# Fitting a two-helix minibinder to RsfS

A tryptophan sits on a strand of the bacterial ribosomal silencing factor RsfS, offering its broad ring to a binder amid aromatic, aliphatic and charged neighbors. Here a 72-residue minibinder covers that site, and a script makes each mutant from the running best. Structures and outcomes alike are computed, so every verdict comes from a model's assessment of a predicted interface rather than from an experiment.

Target sequence: MTSIEKASVCYNCALSKKAVDPVTFDLKGISDVTDVFIILGGTSTRHVQTIASAIEDVLRMAGEKNYHVEGYQNAYWVLIDAGDVVIHVFSEEARRYYDLERHWPDARKIEFDPPAAVEAT

Starting binder: SKEEEEEEKEEIIEGIKFLLEMLKDAAKEFKEKFEEEEEEGGEEELKKELSSFLQRAKTFLFIIIPMLKSLL

Predicted starting complex, target first:
Amino acid sequence: MTSIEKASVCYNCALSKKAVDPVTFDLKGISDVTDVFIILGGTSTRHVQTIASAIEDVLRMAGEKNYHVEGYQNAYWVLIDAGDVVIHVFSEEARRYYDLERHWPDARKIEFDPPAAVEAT
Amino acid sequence: SKEEEEEEKEEIIEGIKFLLEMLKDAAKEFKEKFEEEEEEGGEEELKKELSSFLQRAKTFLFIIIPMLKSLL
Repeated sequence: MTSIEKASVCYNCALSKKAVDPVTFDLKGISDVTDVFIILGGTSTRHVQTIASAIEDVLRMAGEKNYHVEGYQNAYWVLIDAGDVVIHVFSEEARRYYDLERHWPDARKIEFDPPAAVEAT
Repeated sequence: SKEEEEEEKEEIIEGIKFLLEMLKDAAKEFKEKFEEEEEEGGEEELKKELSSFLQRAKTFLFIIIPMLKSLL
């Protein structure tokens, strides 16, 4: 998978779990460490964990073996490092408090196309 | 105000501390795996574990450094 394809899969997975206010930053040209940041919110400890676990599952099913999850247990700020894509899942409190997004003012935001199979309802 | 600036700096510092705890946990995990592989594993497995840890450390530093610069 390309970095954009991996980011799209993770982003759509997060949407399917009703992640709050997803934002995706293009870091190509700003970093040689990773290509994409995805920043997500959850409304509770369980919601944050559900989002993070679902993303981990979709990465595994896509054949990605080299990812690491940090902070899952307390679910205040969960970091999923998939190499060329890094996903942050914040509790509402942590997202407001740290305001991580402000530290990349020059990063371009990525817009993903909606999935073709949007809803079964 | 000076009070608002101190609060913003405190928020940044606490975020850095939180990330450093994550990095410390990753380093502990690596140390445990390194010791296991040194006894049973070959050179190739040790290289894989080191490479994995270095990538995680690069990610943490990439996040932390802009936050540190905001304090300066």

That tryptophan is the target's Trp77. The binder's first helix lies across it and the target's Tyr97, while the second covers the target's Val33, Phe37 and Trp104.

## E10K

Q: The binder's Glu10 only grazes the target's Tyr97. What does reversing its charge with E10K do?

A: The mutation is predicted to be neutral, and the running best stays. Lys10 remains just as peripheral, which probably explains why its charge matters little.

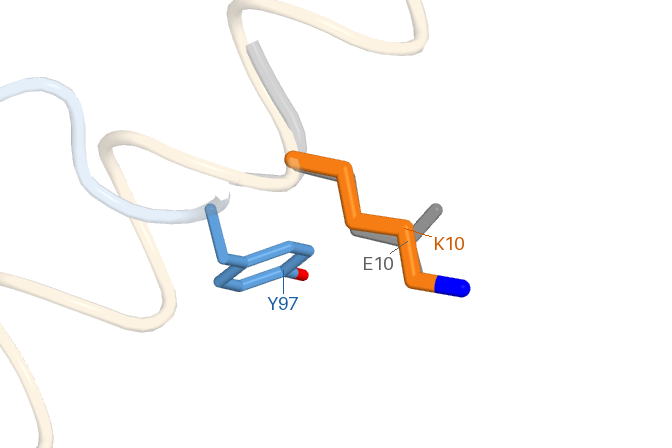
E10K beside the target's Tyr97, with the old side chain in gray, the new one in orange and target residues in blue. Only one of the repeated predictions is pictured each time, with dashes for its possible hydrogen bonds; a bond that most other predictions lack is treated as absent in the text.

## I12Q, E14F, M22V and F62H

Q: On the target, the binder's Ile12 touches Arg102 and His103, its Glu14 touches Tyr97, and its Met22 touches Glu70 and Trp77. Its Phe62 nestles among Leu27, Ser31, Val33, Phe37 and Trp104. What if all four change?

A: Predicted affinity falls sharply, and the model cannot place the binder reliably. Putting polar histidine in a largely hydrophobic pocket is one plausible cause among several.

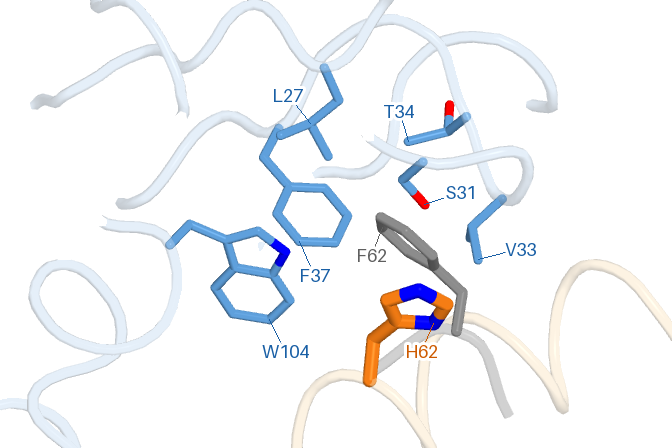
F62H among the target's Leu27, Ser31, Val33, Phe37 and Trp104.

## E8D, F18N, R56K and S70Q

Q: The binder's Glu8 brushes the target's Arg102, and Phe18 rests against target Tyr76 and Trp77. Its Arg56 contacts target His68 and forms a salt bridge with target Glu70, while its Ser70 hydrogen-bonds to target His103. How does replacing them go?

A: This mutant is predicted to bind far more weakly. Its placement is uncertain, so contacts cannot explain the result, though losing nonpolar surface at position 18 may contribute.

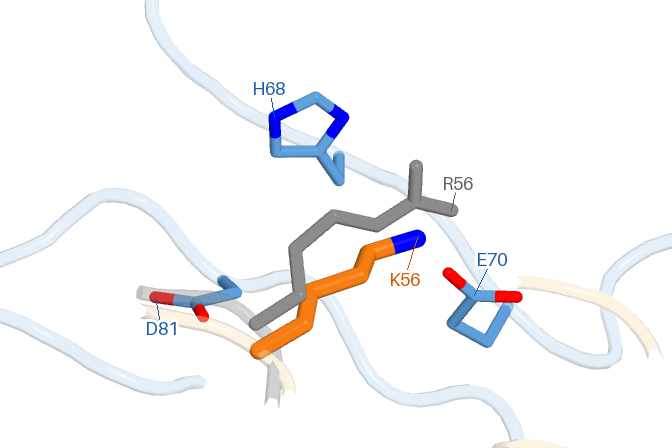
R56K laid onto the earlier design's pose, near the target's His68, Glu70 and Asp81.

## F18V

Q: The binder's Phe18 leans on the target's Tyr76 and Trp77. What happens with valine there?

A: Computed binding goes down. Val18 touches the target's Tyr98 instead, and binder Ile12 loses target Arg102 and His103. A short, branched side chain probably cannot reach the tryptophan, and a new hydrogen bond from binder Gln55 to the target's Val33 backbone does not compensate.

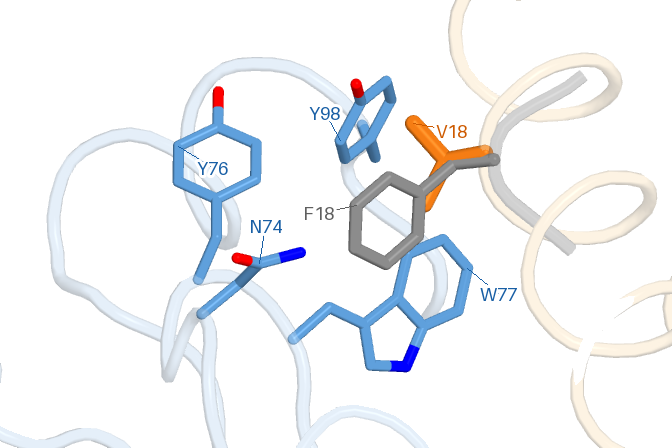
F18V with the target's Asn74, Tyr76, Trp77 and Tyr98.

## E14D, F18H, S70D and L71I

Q: The binder's Glu14 meets target Tyr97, Phe18 meets target Tyr76 and Trp77, and Ser70 bonds to target His103, while Leu71 has no lasting partner. What comes of mutating them together?

A: The set is expected to hurt badly, and no dependable binding arrangement emerges. A more polar ring at 18 or a new charge at 70 could be responsible. The starting design remains the running best.

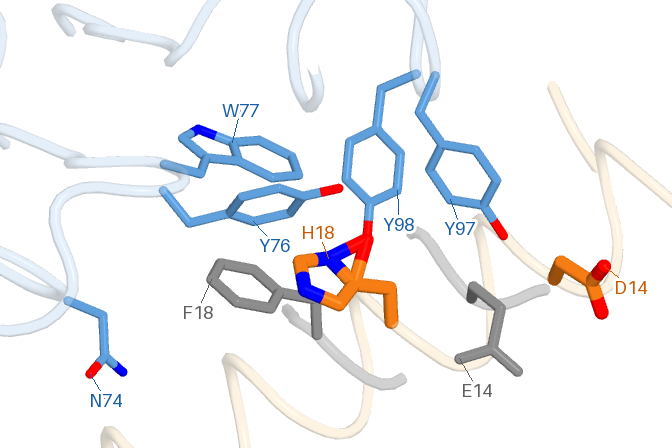
F18H and E14D near the target's Tyr76, Trp77, Tyr97 and Tyr98.

## E11R and E14D

Q: The binder's Glu11 and Glu14 both lie against the target's Tyr97. What if one becomes positive and the other shorter?

A: Predicted affinity rises, and both mutations are carried forward. Both residues still touch Tyr97, and Asp14 adds a hydrogen bond to it. Binder Glu8 gains packing and a salt bridge with target Arg102, though binder Ile63 leaves target His88. The new polar contacts may explain the gain, but neither mutation can claim it alone.

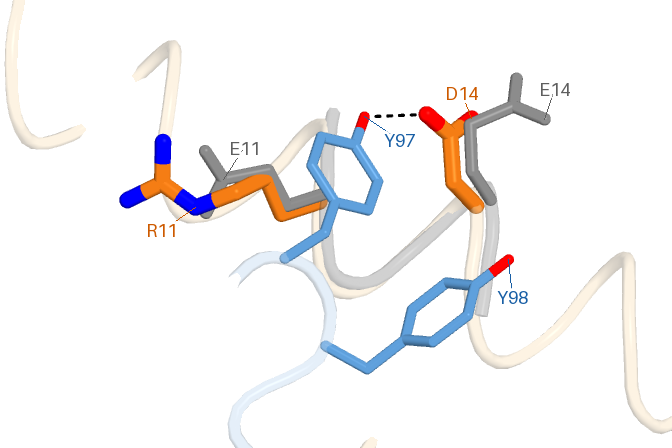
E11R and E14D beside the target's Tyr97 and Tyr98.

## R11V and Q55S

Q: The binder's Arg11 now rests on the target's Tyr97, and Gln55 skims target Asp81 and Gly83. How do smaller residues fare?

A: The pair is predicted to be deleterious and is dropped. Val11 touches target Tyr97 and Tyr98, Ser55 hardly reaches Asp81, and binder Glu8 loses its packing against target Arg102. Position 11 may prefer a long polar side chain, although the second mutation clouds that reading.

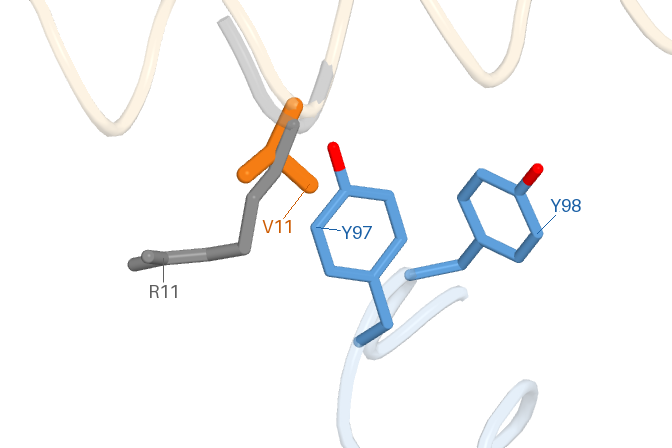
R11V with the target's Tyr97 and Tyr98.

## A26V

Q: The binder's Ala26 makes no consistent contact with the target. Does valine change anything?

A: Computed binding goes up, and A26V joins the running best. Val26 reaches the target's Glu70, while binder Ser52 loses its hydrogen bond to target His68. The extra methyl groups probably fill space at the edge of the interface.

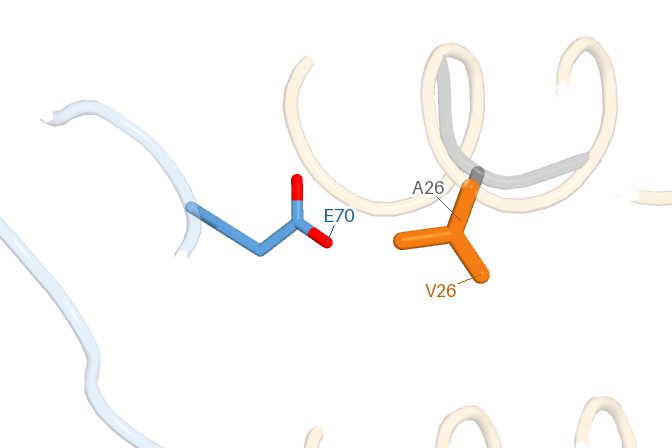
A26V next to the target's Glu70.

## E8F, F18L, F62Q and M67H

Q: The binder's Glu8 pairs with target Arg102, and Phe18 touches target Tyr76, Trp77 and Tyr98. Its Phe62 fills the pocket by target Phe37 and Trp104, and Met67 meets target His103. What does swapping all four do?

A: Predicted affinity falls steeply, leaving no trustworthy model of the complex. Removing a salt bridge and a pocket-filling ring together is a likely reason, though their costs cannot be separated.

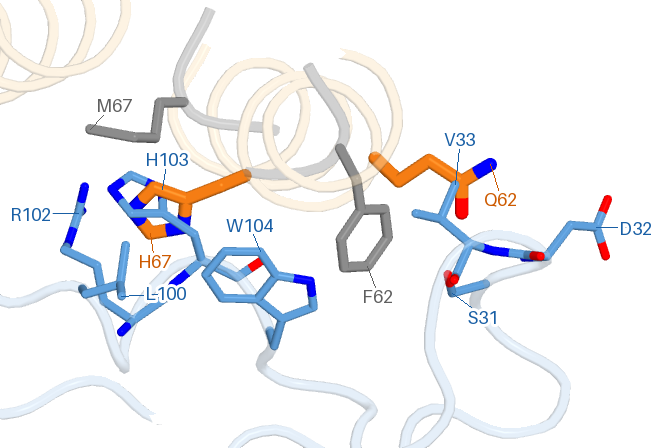
F62Q and M67H overlaid on the earlier design's pose, with the target's Ser31, Val33, His103 and Trp104.

## F18Y

Q: The binder's Phe18 sits against the target's Tyr76, Trp77 and Tyr98. What does adding a hydroxyl do?

A: Computed binding is essentially unchanged, so phenylalanine stays. Tyr18 keeps Tyr76 and Trp77 and hydrogen-bonds to the latter's backbone, but loses Tyr98. Binder Ile63 gains target Trp104 as binder Phe60 loses target Glu70, so the changes may simply cancel.

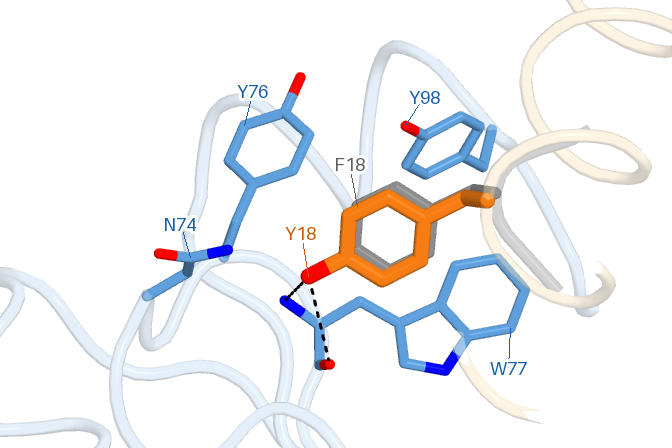
F18Y among the target's Asn74, Tyr76, Trp77 and Tyr98.

## R11E, D14E, M22F and P66S

Q: The binder's Arg11 and Asp14 engage target Tyr97, Met22 touches target Glu70 and Trp77, and Pro66 touches target Trp104. What if the first two revert to glutamate alongside M22F and P66S?

A: The combination is predicted to be strongly deleterious, with the binder's position unresolved. It undoes an earlier gain, and a rigid ring at 22 might also crowd Trp77.

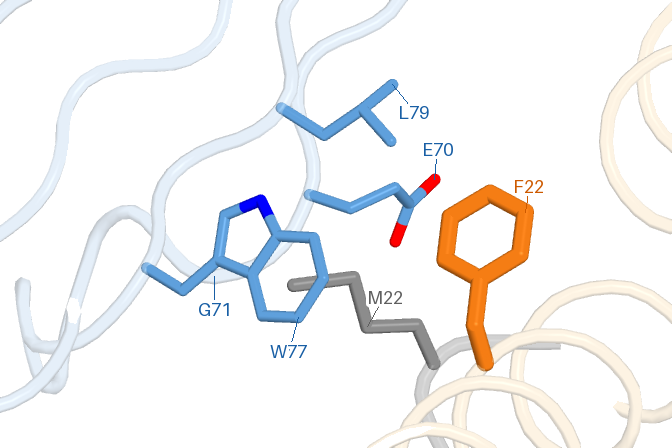
M22F placed on the earlier design's pose, near the target's Glu70, Gly71, Trp77 and Leu79.

## G15F, K58D, F60M and S70K

Q: The binder's Gly15 lightly contacts target Trp77 and Tyr98, as Lys58 does target Val33. Its Phe60 lies against target Glu70, and its Ser70 bonds to target His103. How does this mutant fare?

A: It is predicted to bind much more weakly and is discarded. Phe15 reaches target Trp77, Tyr98 and Leu100, and the other three keep their partners. However, binder Phe18, Val26 and Phe62 lose some contact, and binder Arg11 approaches the like-charged target Arg102. Bulk in place of glycine may shift the helix, but the contacts do not settle the cause.

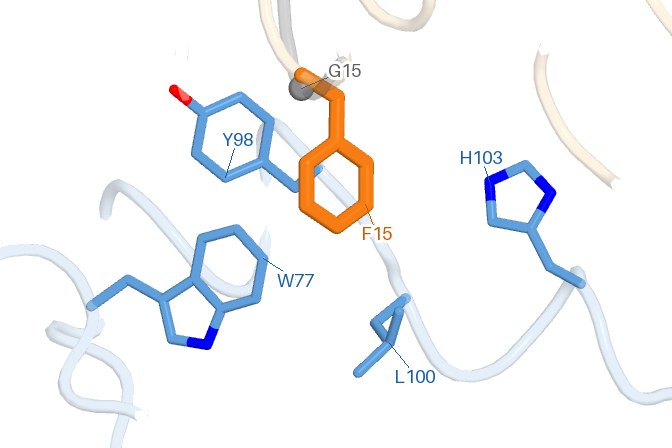
G15F with the target's Trp77, Tyr98, Leu100 and His103.

## F18M

Q: The binder's Phe18 still touches the target's Tyr76, Trp77 and Tyr98. What if flexible methionine replaces the ring?

A: The mutation is expected to help, and it is kept. Met18 retains only Trp77, while binder Met22 gains target Leu79 and binder Arg56 hydrogen-bonds to target His68. Binder Thr59 and Phe60 lose some packing, and binder Asp25 nears the like-charged target Glu70, so the contacts are mixed. Methionine may supply the reach that valine lacks while letting its neighbors settle.

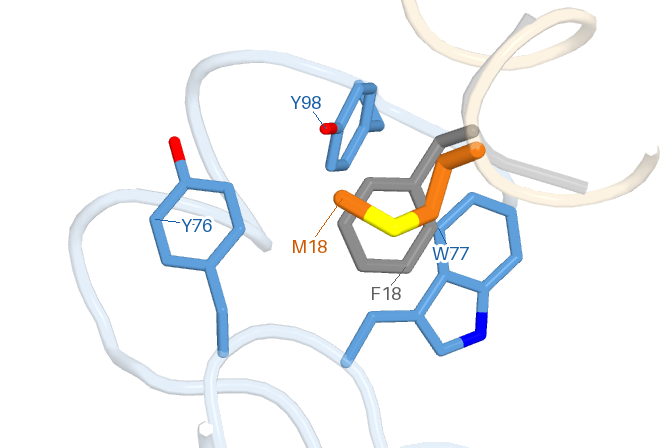
F18M beside the target's Tyr76, Trp77 and Tyr98.

## R11W

Q: The binder's Arg11 lies along the target's Tyr97. How does tryptophan do in its place?

A: Computed binding plunges, and the model finds no convincing way to seat the binder. Since both glutamate and arginine are accommodated here, the trouble is probably the wide, rigid ring.

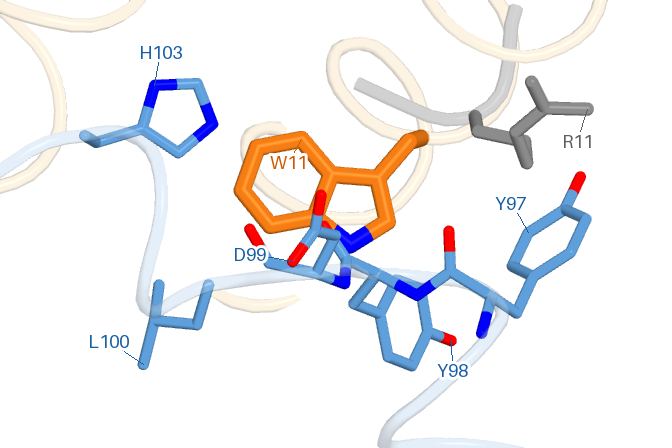
R11W superimposed on the earlier design's pose, with the target's Tyr97, Tyr98, Leu100 and His103.

## D14F and F62V

Q: The binder's Asp14 hydrogen-bonds to target Tyr97, and Phe62 contacts target Leu27, Ser31, Val33, Thr34, Phe37 and Trp104. What if one gains a ring and the other loses one?

A: Much weaker binding is predicted, without a reliable structure to inspect. Valine may underfill the pocket, and phenylalanine cannot make aspartate's hydrogen bond. Either could matter.

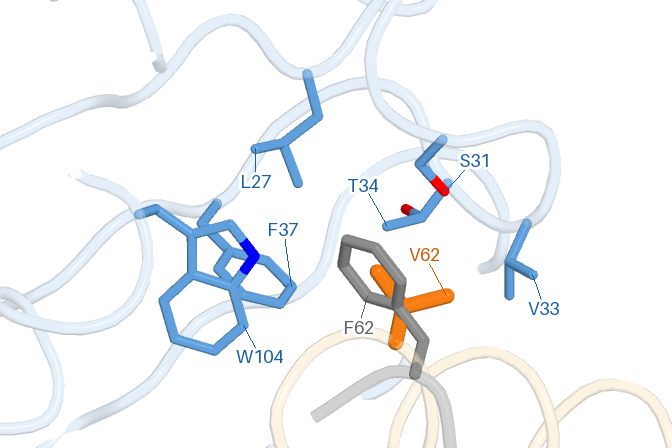
F62V laid onto the earlier design's pose, among the target's Leu27, Val33, Phe37 and Trp104.

## D14V

Q: The binder's Asp14 both touches and hydrogen-bonds to the target's Tyr97. What does D14V do by itself?

A: It is predicted to be severely deleterious, and the binding geometry becomes uncertain. The starting glutamate manages without that hydrogen bond, so losing the acidic group, or adding a beta-branched residue ill suited to helices, may matter more. Asp14 stays.

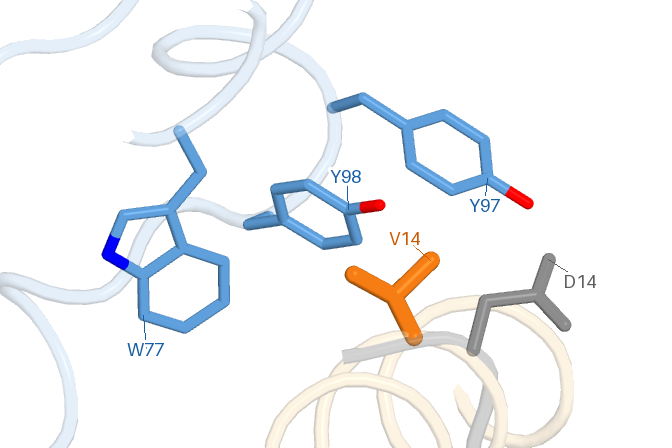
D14V overlaid on the earlier design's pose, near the target's Trp77, Tyr97 and Tyr98.

## E45G, T59L, P66Q and S70T

Q: The binder's Glu45 has no regular target partner, and Thr59 touches and hydrogen-bonds to target Asp81. Its Pro66 rests on target Trp104, and its Ser70 bonds to target His103. What follows from changing all four?

A: This mutant is predicted to bind more tightly and becomes the running best. Leu59 gives up the hydrogen bond but contacts target Val33, Phe37, Asp81 and Val86. Gln66 keeps Trp104, Thr70 adds packing to the His103 bond, and Gly45 stays clear, while binder Phe62 loses target Thr34. Better hydrophobic filling by leucine is an appealing explanation, but no mutant isolates it.

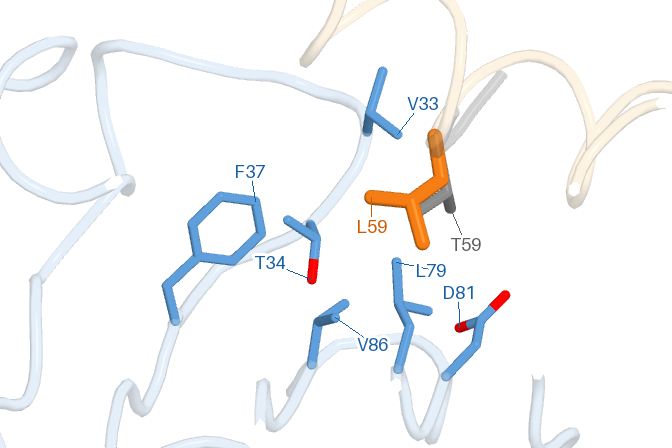
T59L among the target's Val33, Phe37, Leu79, Asp81 and Val86.

## What RsfS wants from a binder

The overall best carries E11R, E14D, F18M, A26V, E45G, T59L, P66Q and S70T. Its interface is modelled with confidence, and its predicted binding is far better than that of the starting design.

Final binder: SKEEEEEEKERIIDGIKMLLEMLKDVAKEFKEKFEEEEEEGGEEGLKKELSSFLQRAKLFLFIIIQMLKTLL

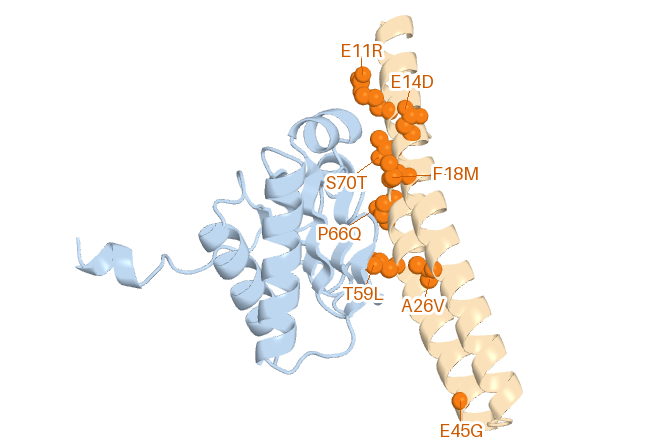
The final complex, with the target in pale blue, the binder in pale orange and side chains that differ from the start as orange spheres.

On the binder's first helix, the predictions favor nonpolar side chains with enough reach to cover the target's Trp77, as Met18, Leu19 and Met22 do, with the compact Val26 beside target Glu70. They also favor charged residues nearby: Arg11 and Asp14 against target Tyr97, and Glu8 paired with target Arg102.

On the second helix, the favored design sets hydrophobic Leu59, Phe62 and Ile63 around the target's Phe37. Polar contacts flank them, from Arg56 to target Glu70 and from Thr70 to target His103. These preferences are less certain, since they rest on modelled contacts and combined mutations.

The clearest things to avoid in the binder are tryptophan at 11 and valine at 14 or 18, each predicted to hurt alone. Replacing Phe62 or enlarging Gly15 also looks risky, although both are tested only alongside other mutations.